# Reshaping a nanobody against ferrous iron transport protein A

The surface this nanobody covered on ferrous iron transport protein A, from Bacillota, spanned several short strands, the loops beside them and a helical edge. It mixed hydrophobic side chains with arginines and stretches of exposed backbone.

Target sequence: MAGKTTLNNLPSGSFALVTEVLAEGLIRRRLLDLGLVPGTRVEVVRRSPAGDPTAFNIRGAIIALRKEVAGQVLVSPLGDEAAG

Starting nanobody: QVQLQESGGGLVQAGGSLRLSCTYSGQTSGIWLMGWFRQAPGKERETVATIEWSSGSTQYADAVKGRFTISRDNAKDTVYLEMNSLKPEDTAVYYCASTLNPRGEIERFNWGQGTQVTVSS

The two are predicted to dock like this:
């Protein structure tokens, strides 16, 4: 499990860099329109206690995603020093 | 849909305190989260504090922990942000926002118009 993970595995308050969007069809289009493209930094705003849904901040656009969708976005966790 | 209106912003000296209010109206059934977000000039909007609707559980950004408190008064249909020990870095437009528990895959947040907070040194 070293290396990359998915958006739905990140803790509240953490940051990550999008590496790949695995979703297809309409959901892929919607995620790309929201700015979830490789290279974009994402903040995890809040994770539900049940682990689903999770709210994310995508460069100022804030949305809630179900785990099935968040699990289709690969990311690299950044920690709190990603942009200095 | 739910309507949100912020109030309580203004100019305050560093070290001072301010209380923001977010009055909500309209349809509130199904809300998962409500919270406060802020945007400083030239920066992206960032999370300040959230409250989970059903449990009352709160969460805070690291930059505001110990200084800010989010709370909810159901009798007044209002969510508050009590801001203490204010710093010039807290200067921003503060937004109230809410989201529903998603029925589909994606749910957008519903936003207020924002209220300016300016902290002078």
């Amino acid at each position: 499990m070293a290396g990359k993970t998915t958006l739905n595995n990140l803790p509240s308050g953490s940051f990550a860099l999008v590496t790949e969007v695995l979703a297809e069809g309409l959901i892929r289009r919607r995620l790309l329109d929201l700015g979830l493209v490789p290279g974009t930094r994402v903040e995890v705003v809040r994770r539900s206690p049940a682990g689903d849904p999770t709210a994310f901040n995508i460069r100022g656009a804030i949305i809630a995603l179900r785990k099935e969708v968040a699990g289709q976005v690969l990311v690299s966790p950044l920690g709190d020093e990603a942009a200095g | 849909q739910v309507q949100l209106q912020e109030s309580g912003g203004g100019l305050v000296q560093a070290g001072g305190s301010l209380r923001l209010s977010c009055t909500y109206s309209g349809q509130t059934s199904g809300i998962w989260l409500m919270g406060w977000f802020r945007q400083a000039p030239g920066k992206e909007r960032e999370t300040v504090a959230t409250i989970e609707w059903s449990s009352g559980s709160t969460q805070y950004a690291d930059a505001v922990k110990g200084r800010f408190t989010i709370s909810r008064d159901n009798a007044k249909d209002t969510v508050y942000l009590e801001m203490n020990s204010l710093k010039p870095e807290d200067t921003a437009v503060y937004y109230c926002a809410s989201t529903l528990n998603p029925r589909g895959e994606i749910e957008r947040f519903n936003w207020g118009q924002g209220t300016q907070v300016t902290v002078s040194s």

Every structure and outcome here was computed, and no affinity measurement backs the predictions. Numbering runs sequentially along each chain, without an antibody scheme.

At the start, the binder's framework lay against target V45 and I62, its CDR2 hydrogen-bonded to target R46, and its CDR3 ran along target I62 to R66. Each variant was compared with the parent sequence, the best design up to that point. Mutations always refer to the binder.

## T50W and T99I

T50W with T99I underperformed badly in silico, leaving no reliable pose. Binder T50 had hydrogen-bonded to target R46, while T99 only grazed target A64. Tryptophan removed a hydroxyl and added considerable bulk, which may have crowded the site, though neither mutation was tested alone.

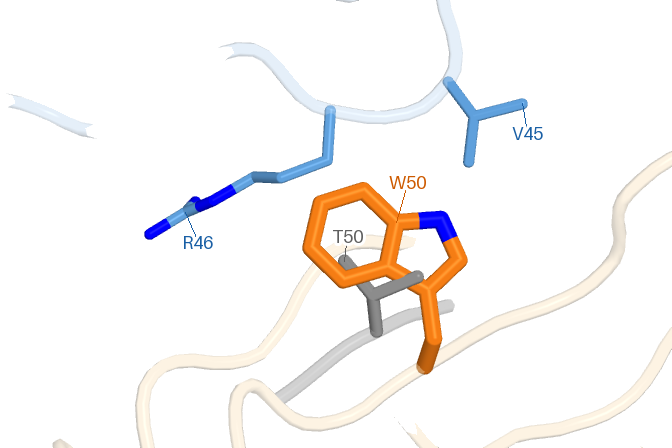
T50W beside target V45 and R46, with the old side chain gray, the new one orange and target residues blue. Here and below, any dashes link polar atoms that lie close in one sampled model; the text goes by what most predictions agree on, which may be fewer bonds.

## W32D, S57W and N101W

The combination of W32D, S57W and N101W was expected to hurt severely, and the complex could not be modelled with confidence. Binder W32 had covered target S48, P53, T54, A55 and A64, a broad patch for a small, charged aspartate to fill. Binder S57 and N101, which had hydrogen-bonded to target R46 and R66 respectively, both became bulky rings.

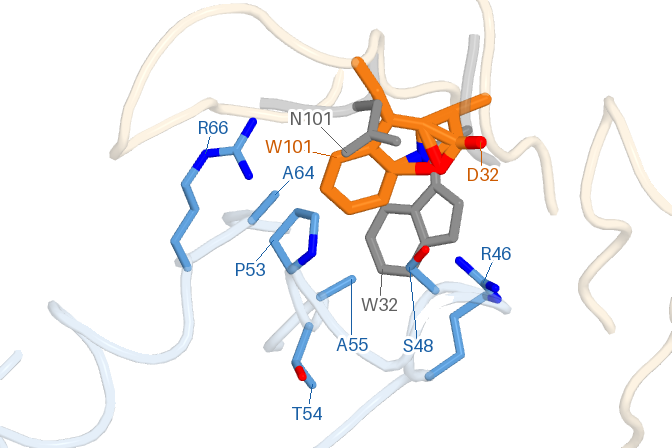
W32D and N101W near target R46, S48, P53, A64 and R66.

## S57L and F109I

Pairing S57L with F109I gave what was expected to be a much weaker binder, with no dependable placement. Leucine lacked the hydroxyl of binder S57 beside target R46. Isoleucine kept position 109 hydrophobic, but perhaps could not match the flat phenyl ring against target A55, I62 and I63.

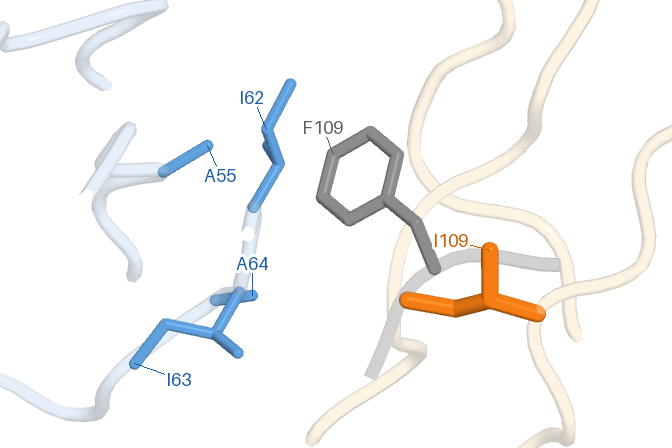
F109I laid onto the parent's pose, with target A55, I62, I63 and A64.

## E52R and T99S

With E52R and T99S, the nanobody again underperformed by a wide margin in silico, and its position was uncertain. Binder E52 had rested against target P49. Reversing its charge near target R46 and R47 could have caused repulsion, although the smaller change at T99 cannot be excluded.

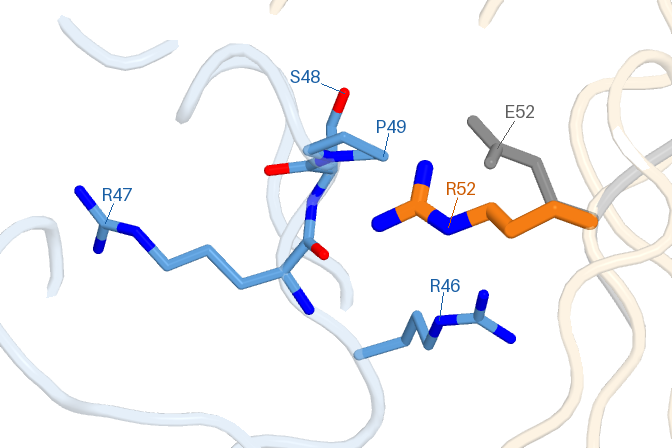
E52R superimposed on the parent's pose, near target R46, R47, S48 and P49.

## E105D and F109Y

E105D and F109Y were together expected to hurt greatly, yielding no trustworthy complex. Binder E105 had touched target I27 and V69 while pairing backbones with target R66, and aspartate shortened its side chain. Tyrosine added a hydroxyl at the nonpolar site of binder F109, where it may have lacked room or a partner.

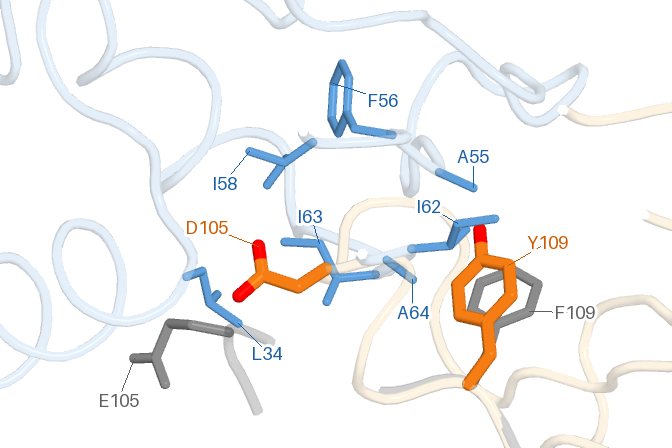
E105D and F109Y placed on the parent's pose, with target L34, A55, I62, I63 and A64.

## S57R and F109Y

A variant carrying S57R and F109Y also underperformed heavily in silico, without a credible pose. Arginine brought positive charge to a position that had hydrogen-bonded to target R46. A second large loss involving F109Y cast suspicion on that hydroxyl, but each time another mutation came with it.

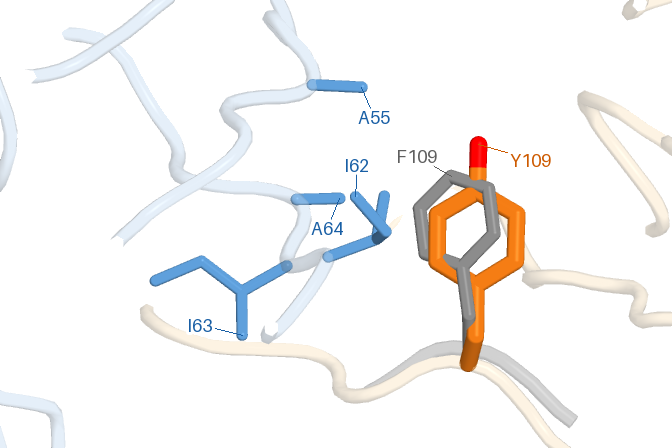
F109Y among target A55, I62, I63 and A64.

## G104D and E107K

G104D plus E107K was expected to be a weaker binder. Binder G104 had brushed target R66, whereas aspartate made no consistent contact. K107 kept the backbone hydrogen bond to target A64, but binder T47 lost its bond to target E43, and packing on target I27 and V45 slipped despite a new contact with V69. Losing glycine's flexibility, or adding lysine near an arginine-rich surface, may have shifted the fit.

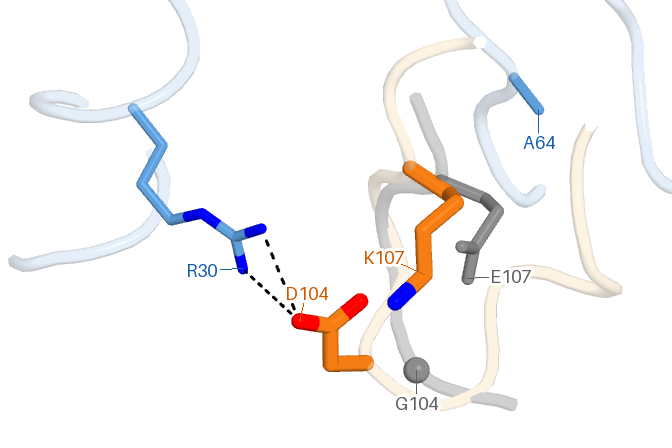
E107K and G104D with target R30 and A64.

## S57K and E105R

The S57K and E105R variant underperformed in silico. Binder R105 kept the earlier contacts and added a salt bridge to target E68, while K57 retained only the backbone hydrogen bond to target R46. The lost serine bond or the lysine's charge may have cost more than the salt bridge offered.

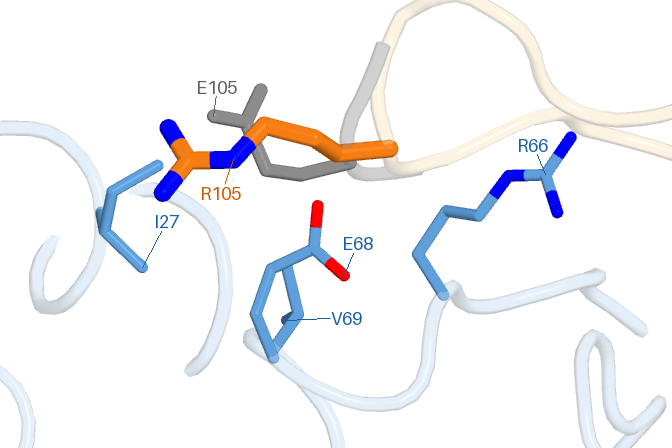
E105R alongside target I27, R66, E68 and V69.

## N101I, I106W and F109W

Combining N101I, I106W and F109W was expected to hurt. Binder W106 added target I63 to its existing neighbours R30, L34 and L65, and W109 gained a backbone hydrogen bond with target I62. However, I101 lost the hydrogen bond to target R66, and binder E44 lost its salt bridge with target R59. The larger rings were accommodated, but apparently did not make up for the polar losses.

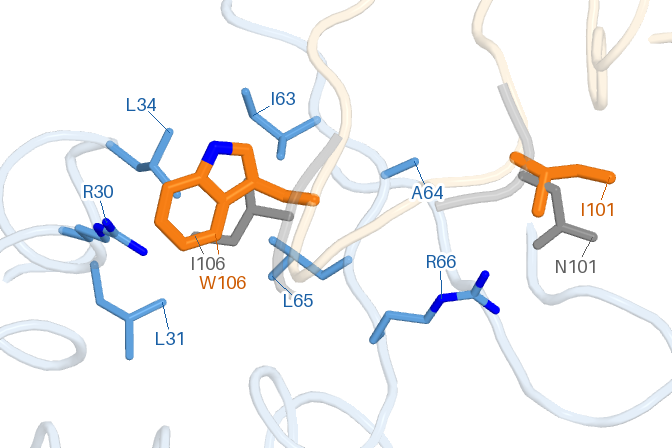
I106W and N101I with target R30, L34, I63, L65 and R66.

## P102L and R108F

P102L with R108F produced an expected weaker binder. Binder P102 had nestled against target P53, A64 and R66, with a backbone hydrogen bond to the last, and leucine held none of these. F108 gained packing on target L34 and I63, but binder W32 and E105 lost contact with target A64 and I27 respectively. Proline's rigidity may have helped shape the loop.

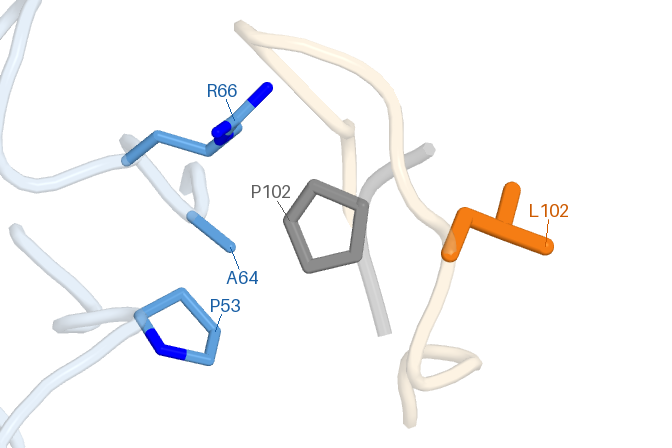
P102L next to target P53, A64 and R66.

## E52Y, T99S and I106R

Together, E52Y, T99S and I106R underperformed sharply in silico, and no convincing pose emerged. Binder I106 had sat against target R30, L34 and L65, so arginine plausibly brought an unwelcome charge to a largely hydrophobic site. The bulkier Y52 near target P49, or S99, may also have contributed.

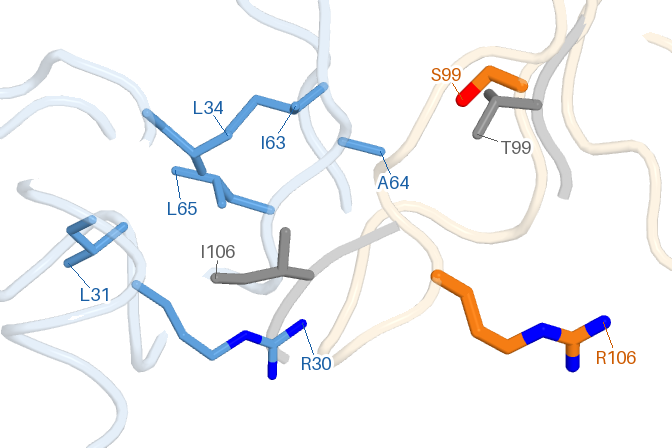
I106R and T99S overlaid on the parent's pose, near target R30, L34, A64 and L65.

## T50I and N101D

T50I and N101D were expected to do serious harm, with the binding mode left unresolved. Isoleucine removed the binder's hydroxyl beside target R46, echoing T50W. Aspartate might have seemed a natural partner for target R66, but any benefit was invisible in this pairing.

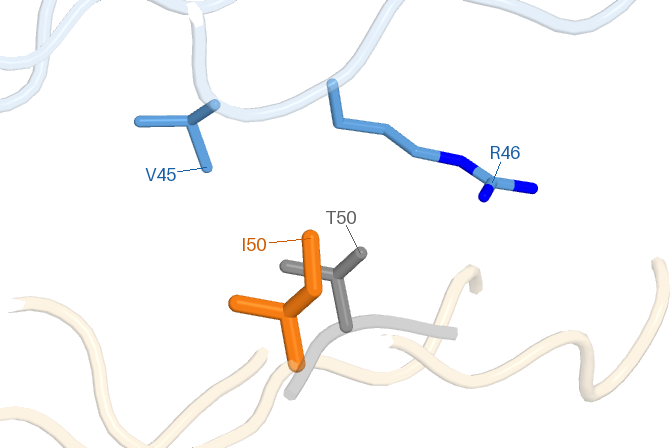
T50I beside target V45 and R46.

## Q59R and E105M

Q59R with E105M outperformed the parent in silico. Binder R59 still lay against target R46, despite the like charge, and reached target S12 to hydrogen-bond with its backbone. M105 gave up target I27 but packed on R66 and V69, keeping its backbone pairing with R66. Either arginine's reach or methionine's nonpolar chain could explain the gain, and both entered the parent sequence.

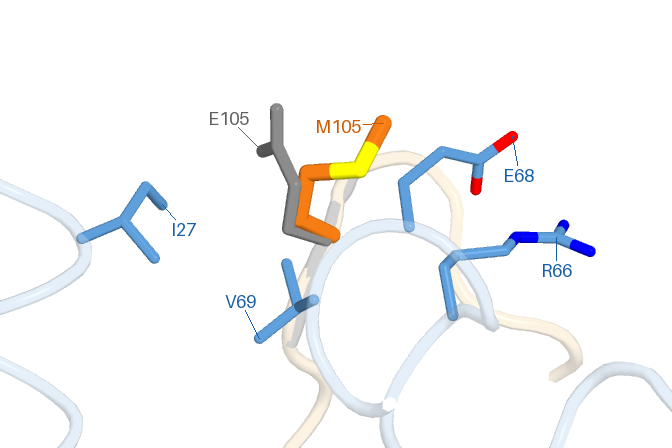
E105M with target I27, R66, E68 and V69.

## R59Q, R103L and M105D

R59Q, R103L and M105D made for an expected far weaker binder. Binder Q59 exchanged the bond to target S12 for one to the backbone of target V45. D105 touched target I27 and V69 but no longer packed on R66, and position 103 had no stable contact either way. These modest shifts did not explain so large a drop.

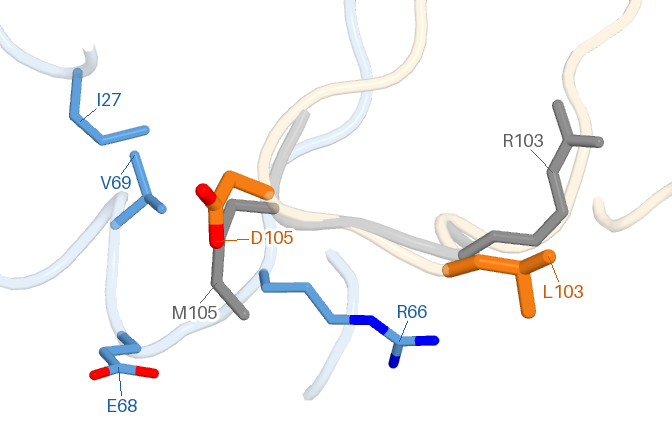
M105D and R103L near target I27, R66, E68 and V69.

## E52D and E107I

The pair E52D and E107I was expected to help. Binder I107 kept the backbone bond with target A64 and added packing on P53 and A64, a nonpolar patch that probably suited isoleucine. Binder G104 gained a hydrogen bond to target R66, and binder R45 reached target I62.

There were costs: D52 lost the salt bridge to target R46 that E52 made in this parent, and binder W32 drew away from target T54, A55 and A64. Both mutations were carried forward.

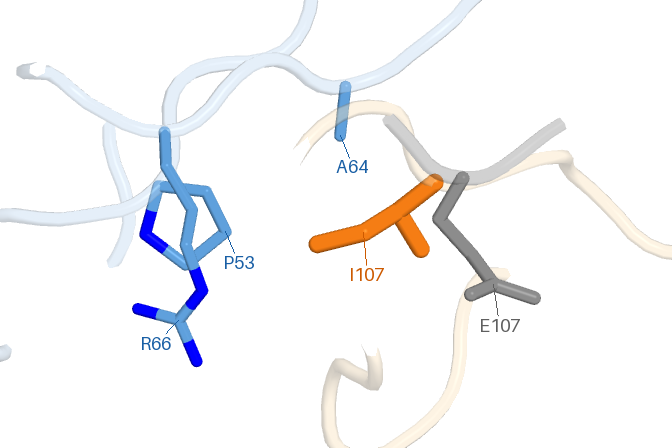
E107I against target P53, A64 and R66.

## S54E, I106L and F109E

S54E, I106L and F109E underperformed drastically in silico, with no reliable docking arrangement. Binder S54 had only skimmed target P49, and leucine was a conservative replacement for I106 against target R30, I63 and L65. The likeliest problem was F109E, which put a charge where a ring had covered target A55, I62 and I63.

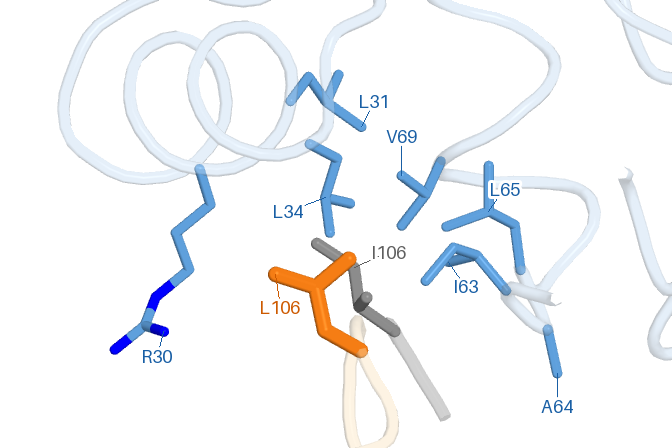
I106L surrounded by target R30, L31, L34, I63 and L65.

## R59Q, M105E and I107E

Restoring starting residues through R59Q, M105E and I107E was expected to hurt. The binder lost its bond to target S12, the packing at position 107 and the G104 bond to target R66. A salt bridge from binder E105 to target R30 and renewed packing by W32 and F37 apparently did not compensate. Since D52 remained, the result supported the three reverted positions as a group.

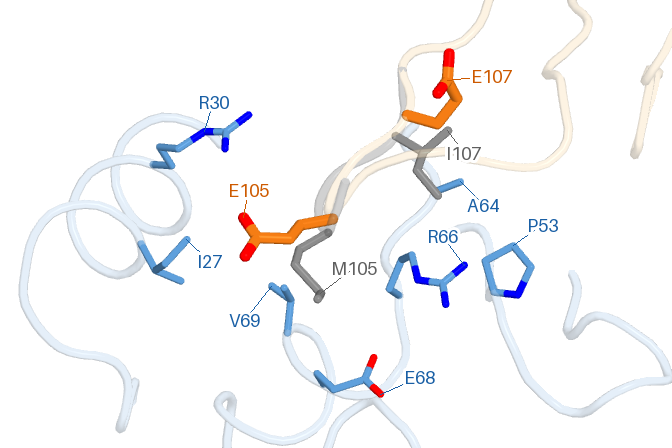
M105E and I107E with target I27, R30, P53, A64 and R66.

## I51V, T58P and I106F

With I51V, T58P and I106F, the nanobody was expected to be a stronger binder. Binder F106 kept target R30, I63 and L65 and extended to L31, L34 and V69, suggesting that a phenyl ring filled this hollow well. Positions 51 and 58 still only grazed target R46, and binder S57 lost its side-chain bond to that arginine. F106 offered the clearest explanation, though it was never isolated, and all three mutations were kept.

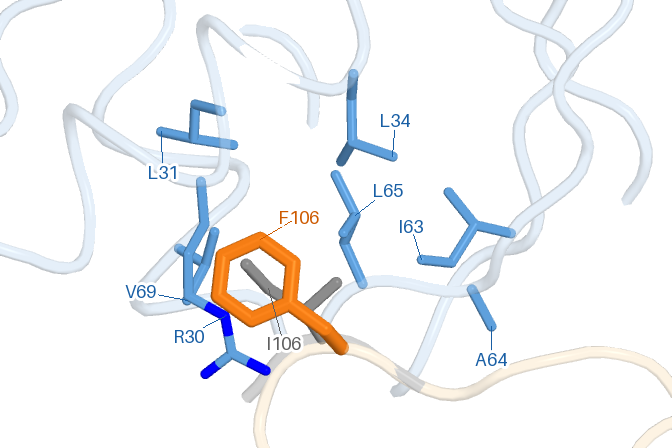
I106F among target R30, L31, L34, I63, L65 and V69.

## The resulting design

That last variant was the best overall, outperforming the start by a large margin in silico with a confidently predicted interface. It carried I51V, E52D, T58P, Q59R, E105M, I106F and E107I.

Final nanobody: QVQLQESGGGLVQAGGSLRLSCTYSGQTSGIWLMGWFRQAPGKERETVATVDWSSGSPRYADAVKGRFTISRDNAKDTVYLEMNSLKPEDTAVYYCASTLNPRGMFIRFNWGQGTQVTVSS

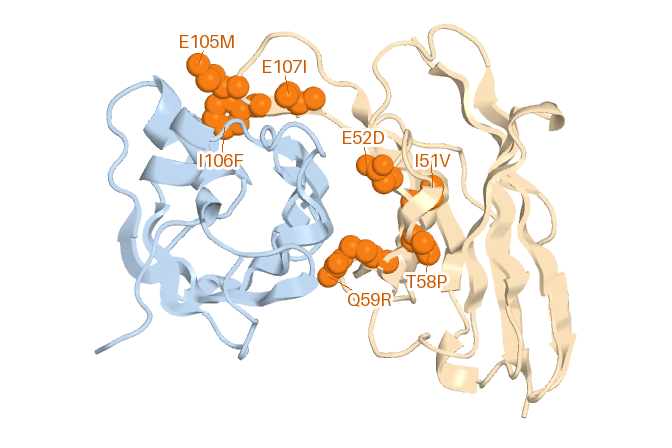
The final complex, with the target pale blue, the binder pale orange and side chains that differ from the start as orange spheres.

## What this target wants from a binder

The predictions favored a CDR3 that paired backbones with target A64 and R66 while presenting nonpolar side chains. That meant binder M105 on target V69, F106 in the hollow around target L31, L34 and L65, I107 on target P53, and F109 on target A55, I62 and I63, with P102 and G104 retained.

Around target R46, they favored small hydroxyl-bearing residues at binder positions 50 and 57, an acid at 52, an arginine at 59 reaching target S12, and the broad ring of W32. In the framework, binder F37 and W111 covered target I62, while binder E44 and T47 paired with target R59 and E43.

Because mutations always came in groups, the warnings are inferences. The predictions argued against bulk at binder positions 50 and 57, charge at 106 or 109, and trading away F109 or P102. A new salt bridge or extra packing was no guarantee of a predicted gain when existing contacts were lost.